# Editing a minibinder against a rubrerythrin domain protein

The target is a bacterial rubrerythrin diiron-binding domain-containing protein.

Target sequence: MTEQQGVCYTFETALEMALTMEQRCFRAFLQAIRTVKDRSAGMILKDAALEEIDHKQRLEKALIEGGIDPDEHLQETMPLMHLDDLLKQQELNAEADSRQALAYVIHLKKNNLEFYDKLAKGCTGAPMAPIFQQLANDESLNLQKLEDLYEAHFLTEN

Starting binder sequence: MEDEFDFFFDDDRSEAEIKLLDKLEKVFDKVEKVMKSSSNRVLALIETQFFWKIIELFLRKLP

Here is the predicted structure of the unmutated complex.
């Protein structure tokens, strides 16, 4: 009777948390797209927003098509959602350039990666772990590409 | 050192882009409303799938 200290999540609850994160992140990208004037910055933000739509679609497919007991509990206790902390980041202003837009996307993707990594680990051995692991892997690959782009274009050459 | 993007600088959005963003946000507002008010999560996801297709279409049309 100690589950109150470590919250046991069902598969459906974990997916709902992930969908909520993706929707709030998408709203943040829309606000940034409207605010920034630089076209290159806007393109970086647009690509990030399209990626969030893809992640949402994959989560929705997993929930709707199922094959998984929605009442199955995660094997490990998960920390409470950090969505408010994730979205407290200073918003981009109209003068943001492509470097600042890229850093903004990199920061949000690092938070998404941490979230999906924790969900995948909490679901170890459960049927739903593969979808969270796939999303963590996708975020990690996209993050690496963005970090390489940042280093190539915005760090001083030796 | 000059940013290699200087020659592509455009500091104003066109009226068409603003209208696309307005339409996109209105559709997304509908999605948020459905998801917030629904007691059946799976049904809400199904109901909003068409709205998400529209959102993606509008987003891809931005330059």
């Amino acid at each position: 009777m100690t589950e109150q200290q470590g919250v046991c999540y069902t598969f459906e609850t974990a997916l709902e948390m992930a969908l909520t994160m993706e929707q709030r992140c998408f709203r943040a990208f829309l606000q940034a797209i409207r605010t920034v004037k630089d076209r290159s910055a806007g393109m970086i933000l647009k690509d990030a927003a399209l990626e969030e739509i893809d992640h949402k679609q994959r989560l929705e497919k997993a929930l709707i098509e199922g094959g998984i007991d929605p009442d199955e509990h995660l094997q490990e206790t998960m920390p409470l959602m950090h969505l408010d902390d994730l979205l407290k980041q200073q918003e981009l202003n109209a003068e943001a350039d492509s470097r600042q837009a890229l850093a903004y996307v990199i920061h949000l993707k690092k938070n998404n990666l941490e979230f999906y990594d924790k969900l995948a680990k909490g679901c170890t051995g459960a049927p739903m772990a593969p979808i969270f692991q796939q999303l963590a892997n996708d975020e990690s690959l996209n993050l690496q590409k963005l970090e390489d782009l940042y280093e190539a274009h915005f760090l001083t050459e030796n | 050192m000059e940013d290699e993007f200087d020659f592509f600088f455009d500091d104003d959005r066109s009226e068409a882009e603003i209208k696309l963003l307005d339409k996109l946000e209105k559709v997304f507002d509908k999605v948020e409303k459905v998801m917030k008010s629904s007691s059946n999560r799976v049904l809400a996801l199904i109901e909003t799938q068409f709205f998400w297709k529209i959102i993606e279409l509008f987003l891809r049309k931005l330059p």

Nothing here is measured in a lab: every structure and every outcome is a computed prediction.

## Mutant 1

Does changing aspartate 29 to glutamate and leucine 59 to lysine strengthen the binder's hold on the target? No, predicted binding gets far weaker, and the starting design remains the incumbent.

Binder Glu29 keeps the salt bridge to target Arg27. Leu59, in the binder's third helix, lies against target Phe26, Lys46, Ala49 and Leu50; lysine retains only Leu50 and a backbone hydrogen bond to Lys46, and the binder shifts. A charge probably suits this largely nonpolar patch poorly, though neither edit is tested alone.

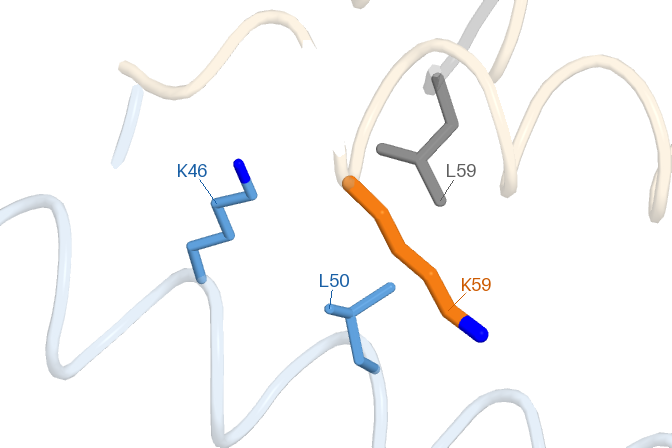
Binder leucine 59 (gray) to lysine (orange) beside target Lys46 and Leu50 (blue), with the old binder overlaid on the new pose. These views use one predicted model apiece and draw its polar contacts as dashes; the discussion ignores those that don't recur across predictions.

## Mutant 2

Could you say whether the binder attaches better after changing glutamate 32 to tyrosine and isoleucine 46 to threonine? No, it is predicted to attach far less well.

Glu32, in the binder's second helix, forms a salt bridge with target Arg27, which neutral tyrosine only grazes. Binder position 46 hardly reaches target Ile64 before or after. The lost charge pair is a plausible cost, but threonine may contribute.

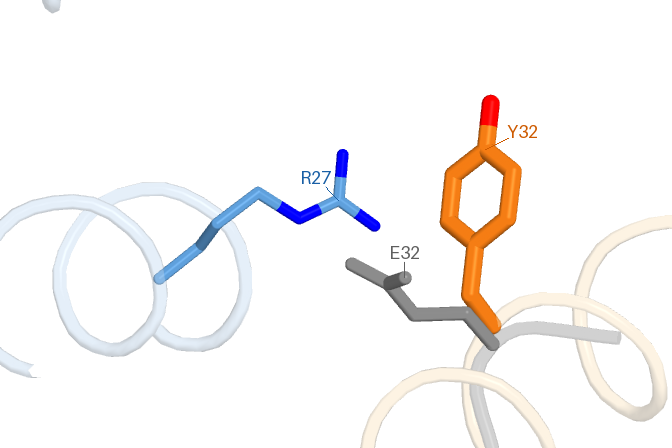
Binder glutamate 32 to tyrosine, beside target Arg27.

## Mutant 3

Assuming a binder with methionine 35 to glutamate and isoleucine 55 to methionine were built, would it beat the incumbent? Probably not; they are predicted to be even.

Binder Met35 only brushes target Gln23. Glutamate hydrogen-bonds to it and pairs with target Lys56, but also approaches the like-charged Glu60. Binder Met55 still rests on target Phe26, while binder Leu24 loses its packing. Gains and losses may cancel.

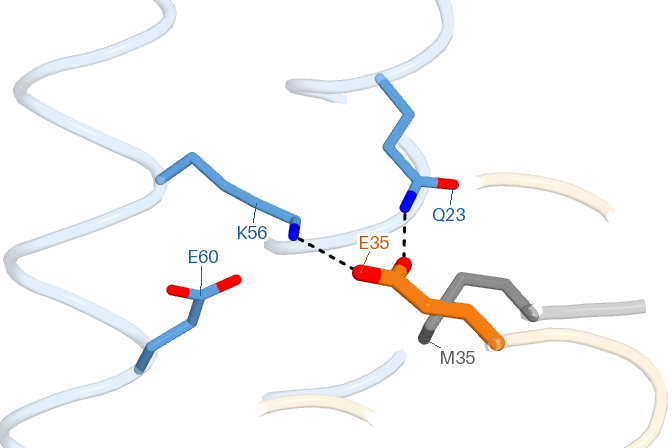
Binder methionine 35 to glutamate, among target Gln23, Lys56 and Glu60.

## Mutant 4

Does changing binder leucine 24 to tyrosine and valine 31 to arginine strengthen binding? No, modelled binding gets much weaker.

Binder Leu24 sits against target Phe26 and Leu30, and binder Val31 skims target Gln23. The mutant cannot be placed reliably, so its contacts are unknown. Two larger, more polar side chains may simply not fit this face of the helix.

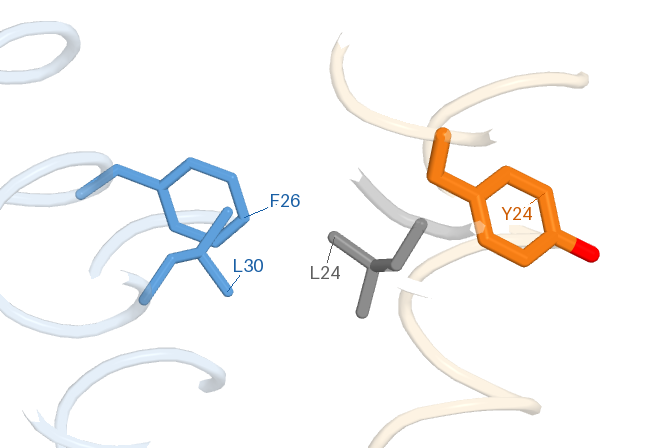
Binder leucine 24 to tyrosine, with target Phe26 and Leu30.

## Mutant 5

After changing arginine 41 to asparagine and leucine 59 to arginine, does the binder attach better than before? No, it is expected to attach far less well.

The edits replace binder Arg41, which pairs with target Glu16, and again put a positive charge at position 59. No trustworthy bound arrangement emerges, perhaps because both ends of the third helix are disturbed at once.

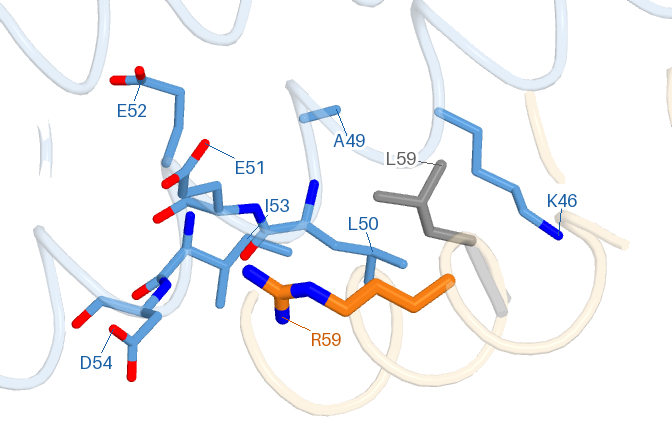
Binder leucine 59 to arginine, overlaid on the earlier pose near target Lys46, Ala49, Leu50 and Ile53.

## Mutant 6

If a binder with glutamate 25 to aspartate and phenylalanine 28 to isoleucine were built, would it beat the incumbent? Probably not; its predicted binding falls short.

Binder Asp25 preserves the salt bridge to target Arg34. The ring of binder Phe28 spans target Gln23, Phe26, Arg27 and Leu30, whereas isoleucine reaches only Phe26 and Arg27. A smaller, branched side chain seems to cover this broad surface less well.

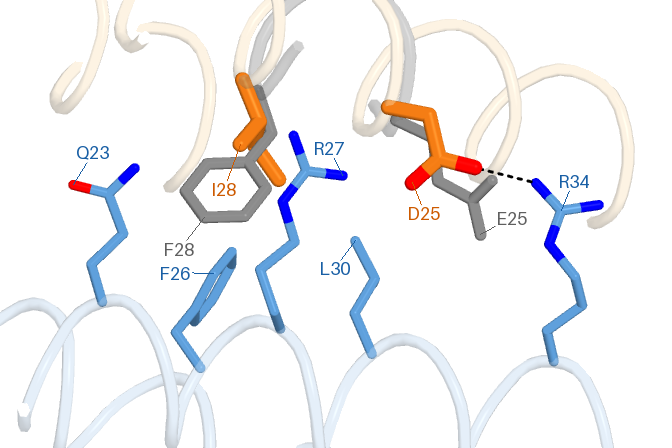
Binder phenylalanine 28 to isoleucine and glutamate 25 to aspartate, with target Gln23, Phe26, Arg27, Leu30 and Arg34.

## Mutant 7

Does changing binder leucine 24 to isoleucine and phenylalanine 28 to glycine strengthen binding? No, computed binding gets weaker.

Binder Ile24 holds on to target Phe26 and Leu30, but Gly28 keeps none of the ring's contacts. Glycine has no side chain to fill the space and tends to loosen helices; either could contribute.

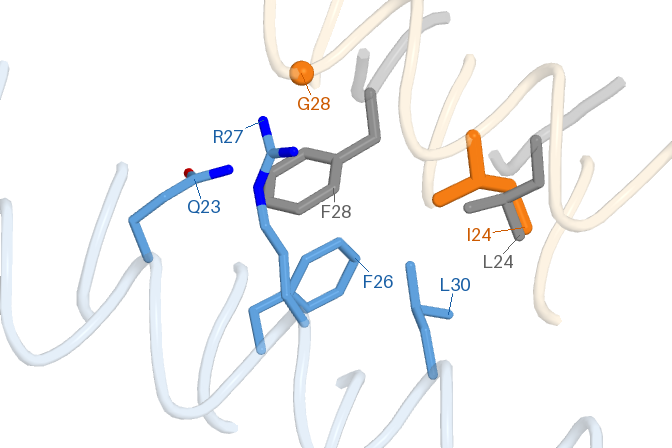
Binder leucine 24 to isoleucine and phenylalanine 28 to glycine, facing target Gln23, Phe26, Arg27 and Leu30.

## Mutant 8

Could you say whether the binder attaches better after changing aspartate 22 to glutamate and phenylalanine 28 to tyrosine? No, it is predicted to attach less well.

Despite keeping its charge, binder position 22 loses the salt bridge to target Arg34. Binder Tyr28 stays on target Phe26 and Arg27 and hydrogen-bonds to the Gln23 backbone, but leaves Leu30. Even conservative edits appear to upset the fit here.

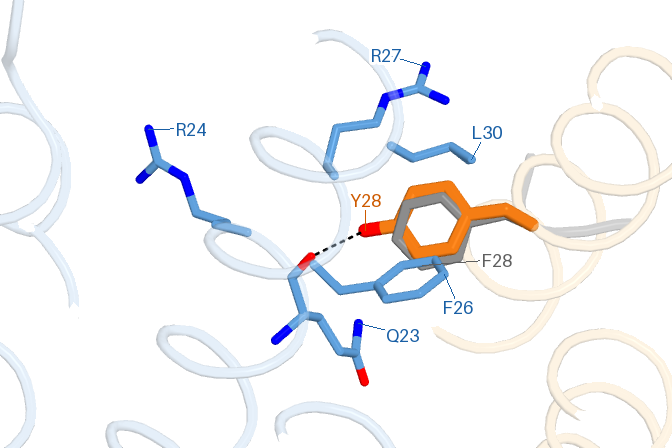
Binder phenylalanine 28 to tyrosine, with target Gln23, Phe26, Arg27 and Leu30.

## Mutant 9

Assuming a binder with phenylalanine 5 to methionine and glutamate 32 to proline were built, would it beat the incumbent? Probably not; it is expected to fall short.

Binder position 5 loses touch with target Ser40, and position 32 loses its salt bridge to target Arg27. Binder Arg41 also parts from target Glu16. Proline may distort the helix, and new contacts elsewhere apparently do not compensate.

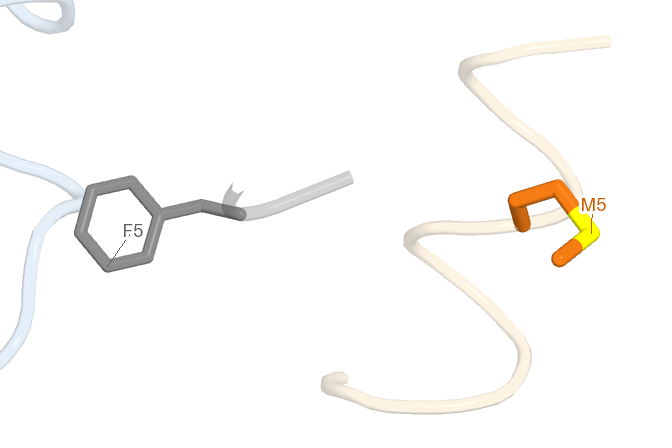
Binder phenylalanine 5 to methionine, with the old binder overlaid on the new pose and no target residue near enough to draw.

## Mutant 10

Does changing binder aspartate 11 to threonine and lysine 53 to alanine strengthen binding? No, predicted binding stays about the same.

Asp11, in a binder loop, only grazes target Lys37, and binder Lys53 has no lasting target partner. Neither replacement finds one, which suggests these side chains matter little to the interface.

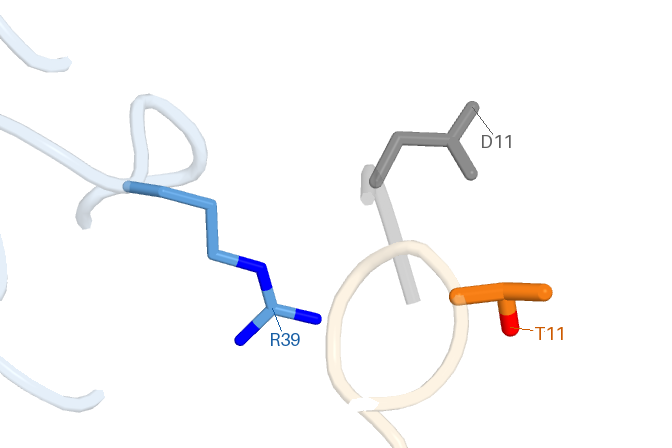
Binder aspartate 11 to threonine near target Arg39, with the old binder overlaid on the new pose.

## Mutant 11

After changing leucine 21 to glutamine and glutamate 32 to phenylalanine, does the binder attach better? No, its modelled attachment is far poorer.

Binder Gln21 lies against target Arg34 as leucine does. Binder Phe32 gives up the salt bridge to target Arg27 and leans on Gln23. Every mutant lacking Glu32 fares worse, hinting that its charge matters, although each carries a second edit.

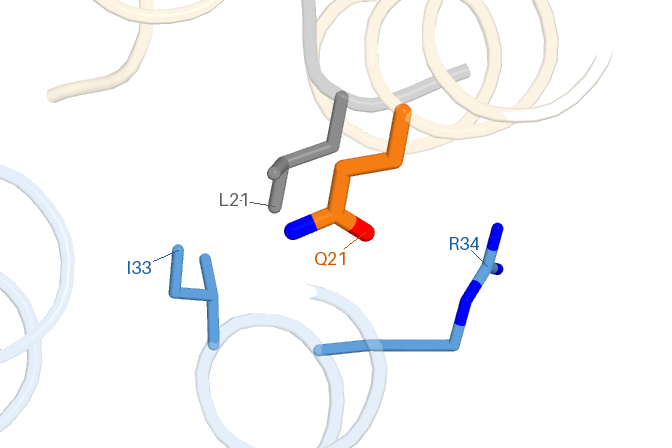
Binder leucine 21 to glutamine, beside target Ile33 and Arg34.

## Mutant 12

If a binder with glutamate 4 to methionine and glutamate 17 to aspartate were built, would it beat the incumbent? Probably not; their predicted binding is even.

Binder position 4 loses a faint contact with target His153. The shorter binder Asp17 drops the salt bridge to target Arg39, while binder Arg41 gains one to target Glu12. The Arg39 pairing may be dispensable, or its loss offset.

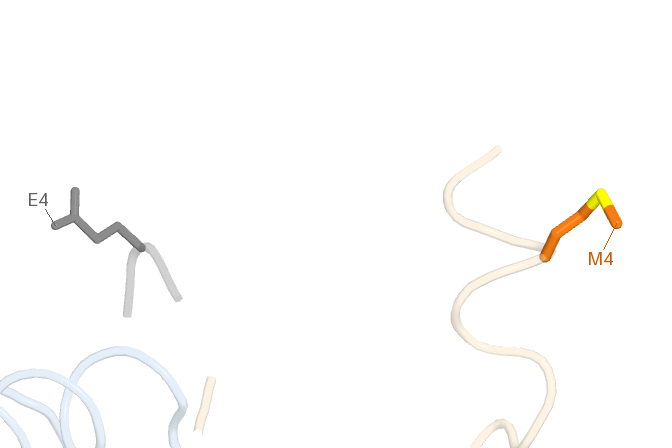
Binder glutamate 4 to methionine, with the old binder overlaid on the new pose and no target residue within drawing range.

## Mutant 13

Does changing binder leucine 59 to glutamine and arginine 60 to glutamate strengthen binding? No, predicted binding gets far weaker.

Both original residues rest on target Leu50, and the mutant finds no dependable placement. Lysine, arginine and glutamine at binder position 59 all accompany large losses, consistent with a need for a hydrophobic side chain. Here the neighboring charge reversal could also hurt.

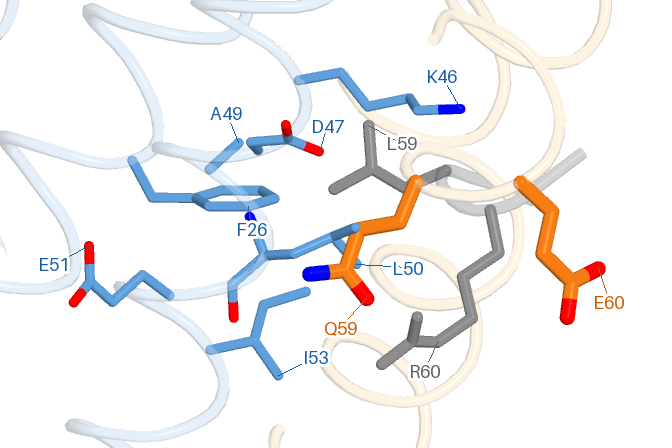
Binder leucine 59 to glutamine and arginine 60 to glutamate, overlaid on the earlier pose near target Phe26, Lys46, Ala49 and Leu50.

## Mutant 14

Could you say whether the binder attaches better after changing aspartate 10 to glycine and isoleucine 18 to glutamine? No, it is expected to attach about as before.

Target Arg39 loses its salt bridges to binder positions 10 and 17, while binder position 18 still only skims target Arg34. Charge pairs exposed to water often contribute little, which may be the case at Arg39.

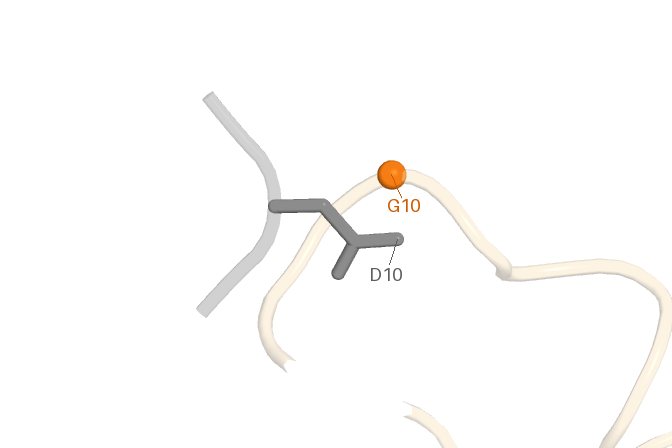
Binder aspartate 10 to glycine, with the old binder overlaid on the new pose and no target residue close enough to show.

## Mutant 15

Assuming a binder with glutamate 25 to threonine and glutamate 56 to tyrosine were built, would it beat the incumbent? Most likely, yes. Predicted binding improves, and both edits carry forward in a new incumbent.

Binder Thr25 trades the salt bridge to target Arg34 for a hydrogen bond and adds packing against Leu30. Binder Glu56 hardly reaches target Leu50, Ile53 and Gln57, whereas tyrosine settles onto Leu50 and Ile53. Both edits replace a charge near hydrophobic target residues with a surface that can pack, so either or both may help.

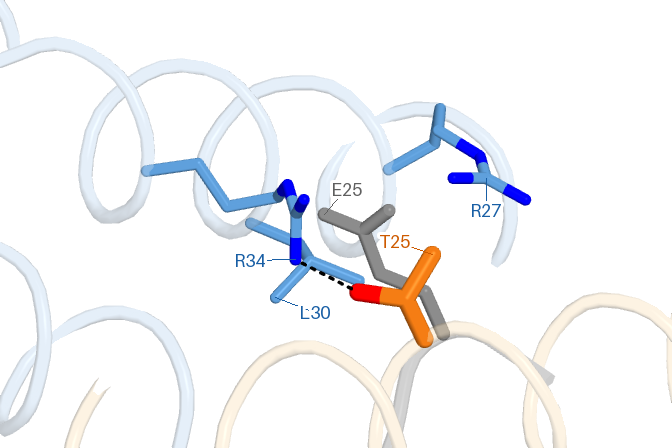
Binder glutamate 25 to threonine, with target Arg27, Leu30 and Arg34.

## Mutant 16

Does changing binder arginine 13 to phenylalanine and glutamate 17 to aspartate strengthen binding? No, computed binding is weaker than the new incumbent's.

Binder loop residue Arg13 hydrogen-bonds to the backbone of target Ile33, Arg34 and Val36. A phenylalanine ring cannot donate those bonds and merely brushes Ile33. Binder position 17 loses a marginal contact with target Arg39. Since mutant 12 tolerates Asp17, the loss of Arg13 is the likelier cause, though unproven.

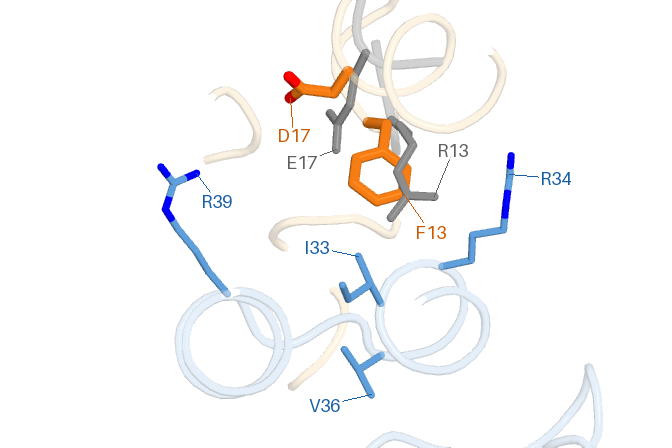
Binder arginine 13 to phenylalanine and glutamate 17 to aspartate, with target Ile33, Arg34, Val36 and Arg39.

## Mutant 17

After changing phenylalanine 5 to tryptophan and leucine 45 to isoleucine, does the binder attach better? No, predicted attachment is about as before, and neither edit is kept.

Binder position 5 has no stable target contact with either ring. In the third helix, Ile45 keeps leucine's contacts with target Leu19, Glu60 and Leu63 and adds Ile64. The two similar side chains seem interchangeable here.

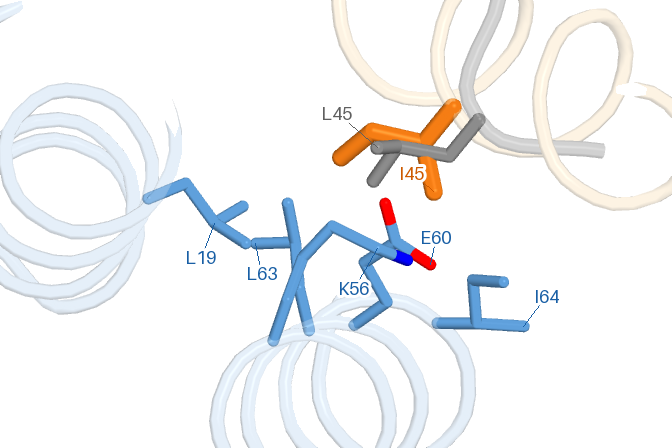
Binder leucine 45 to isoleucine, among target Leu19, Glu60, Leu63 and Ile64.

## Mutant 18

If a binder with leucine 45 to arginine and proline 63 to glutamine were built, would it beat the incumbent? Most likely, yes. It is predicted to bind better and becomes the incumbent, with both edits kept.

Binder Arg45 still lies against target Leu19 and Glu60, and adds salt bridges to Glu16 and Glu60. Binder Val42 takes over contact with target Leu63. Arginine's nonpolar stem and charged tip appear well matched to a leucine flanked by acids. Binder position 63 only grazes target Arg39 and Met43 with either residue, but a contribution cannot be excluded.

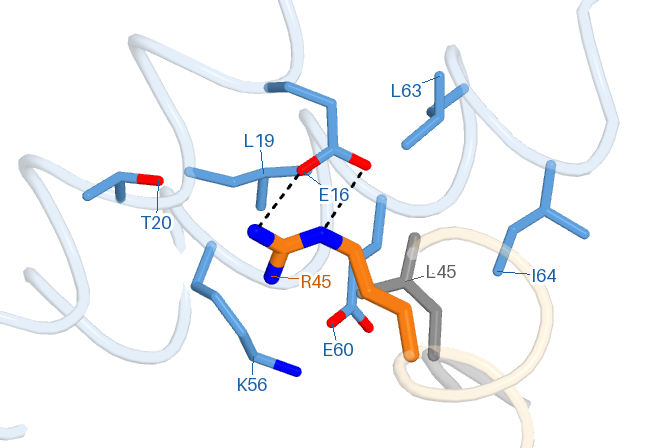
Binder leucine 45 to arginine, among target Glu16, Leu19, Glu60 and Leu63.

## Mutant 19

Does changing binder phenylalanine 28 to leucine and arginine 45 to isoleucine strengthen binding? No, predicted binding gets weaker, and the incumbent stays.

Binder Leu28 keeps target Phe26 and Arg27 but misses Gln23 and Leu30. Binder Ile45 contacts only target Glu60 and cannot form arginine's salt bridges. Reduced coverage, lost charge pairing or both could explain the decline.

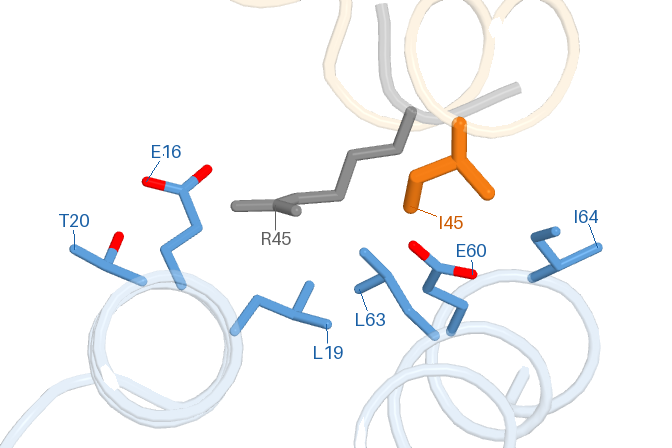
Binder arginine 45 to isoleucine, among target Glu16, Leu19, Glu60 and Leu63.

## What this target wants from a binder

The best design overall is mutant 18, which combines glutamate 25 to threonine, leucine 45 to arginine, glutamate 56 to tyrosine and proline 63 to glutamine. It is predicted to bind better than the start, with a confidently modelled interface.

Final binder sequence: MEDEFDFFFDDDRSEAEIKLLDKLTKVFDKVEKVMKSSSNRVLARIETQFFWKIIYLFLRKLQ

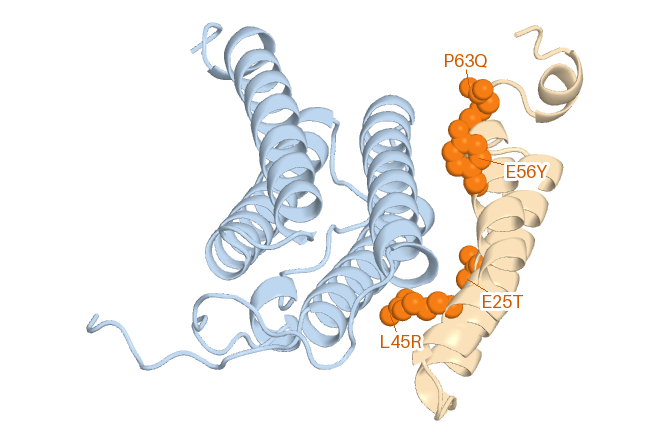
The final complex, with the target pale blue, the binder pale orange and side chains that differ from the start as orange spheres.

The predictions favor hydrophobic cover over target Phe26, Leu30, Leu50 and Ile53, supplied by binder Leu24, Phe28, Trp52, Ile55, Tyr56 and Leu59. Beside them, the small binder Thr25 both packs and hydrogen-bonds.

Around that center, they favor complementary charges: binder Asp29 and Glu32 for target Arg27, binder Asp22 for target Arg34, and binder Arg41 and Arg45 for the target's acidic patch at Glu16 and Glu60. Binder position 13 appears to need a hydrogen-bond donor for the target backbone, while pairing with target Arg39 looks optional.

Because the edits come in pairs, these preferences are inferences. The predictions argue against polar or charged side chains at binder position 59, replacing Phe28, removing the acid at 32, and adding bulk at 24 and 31 together.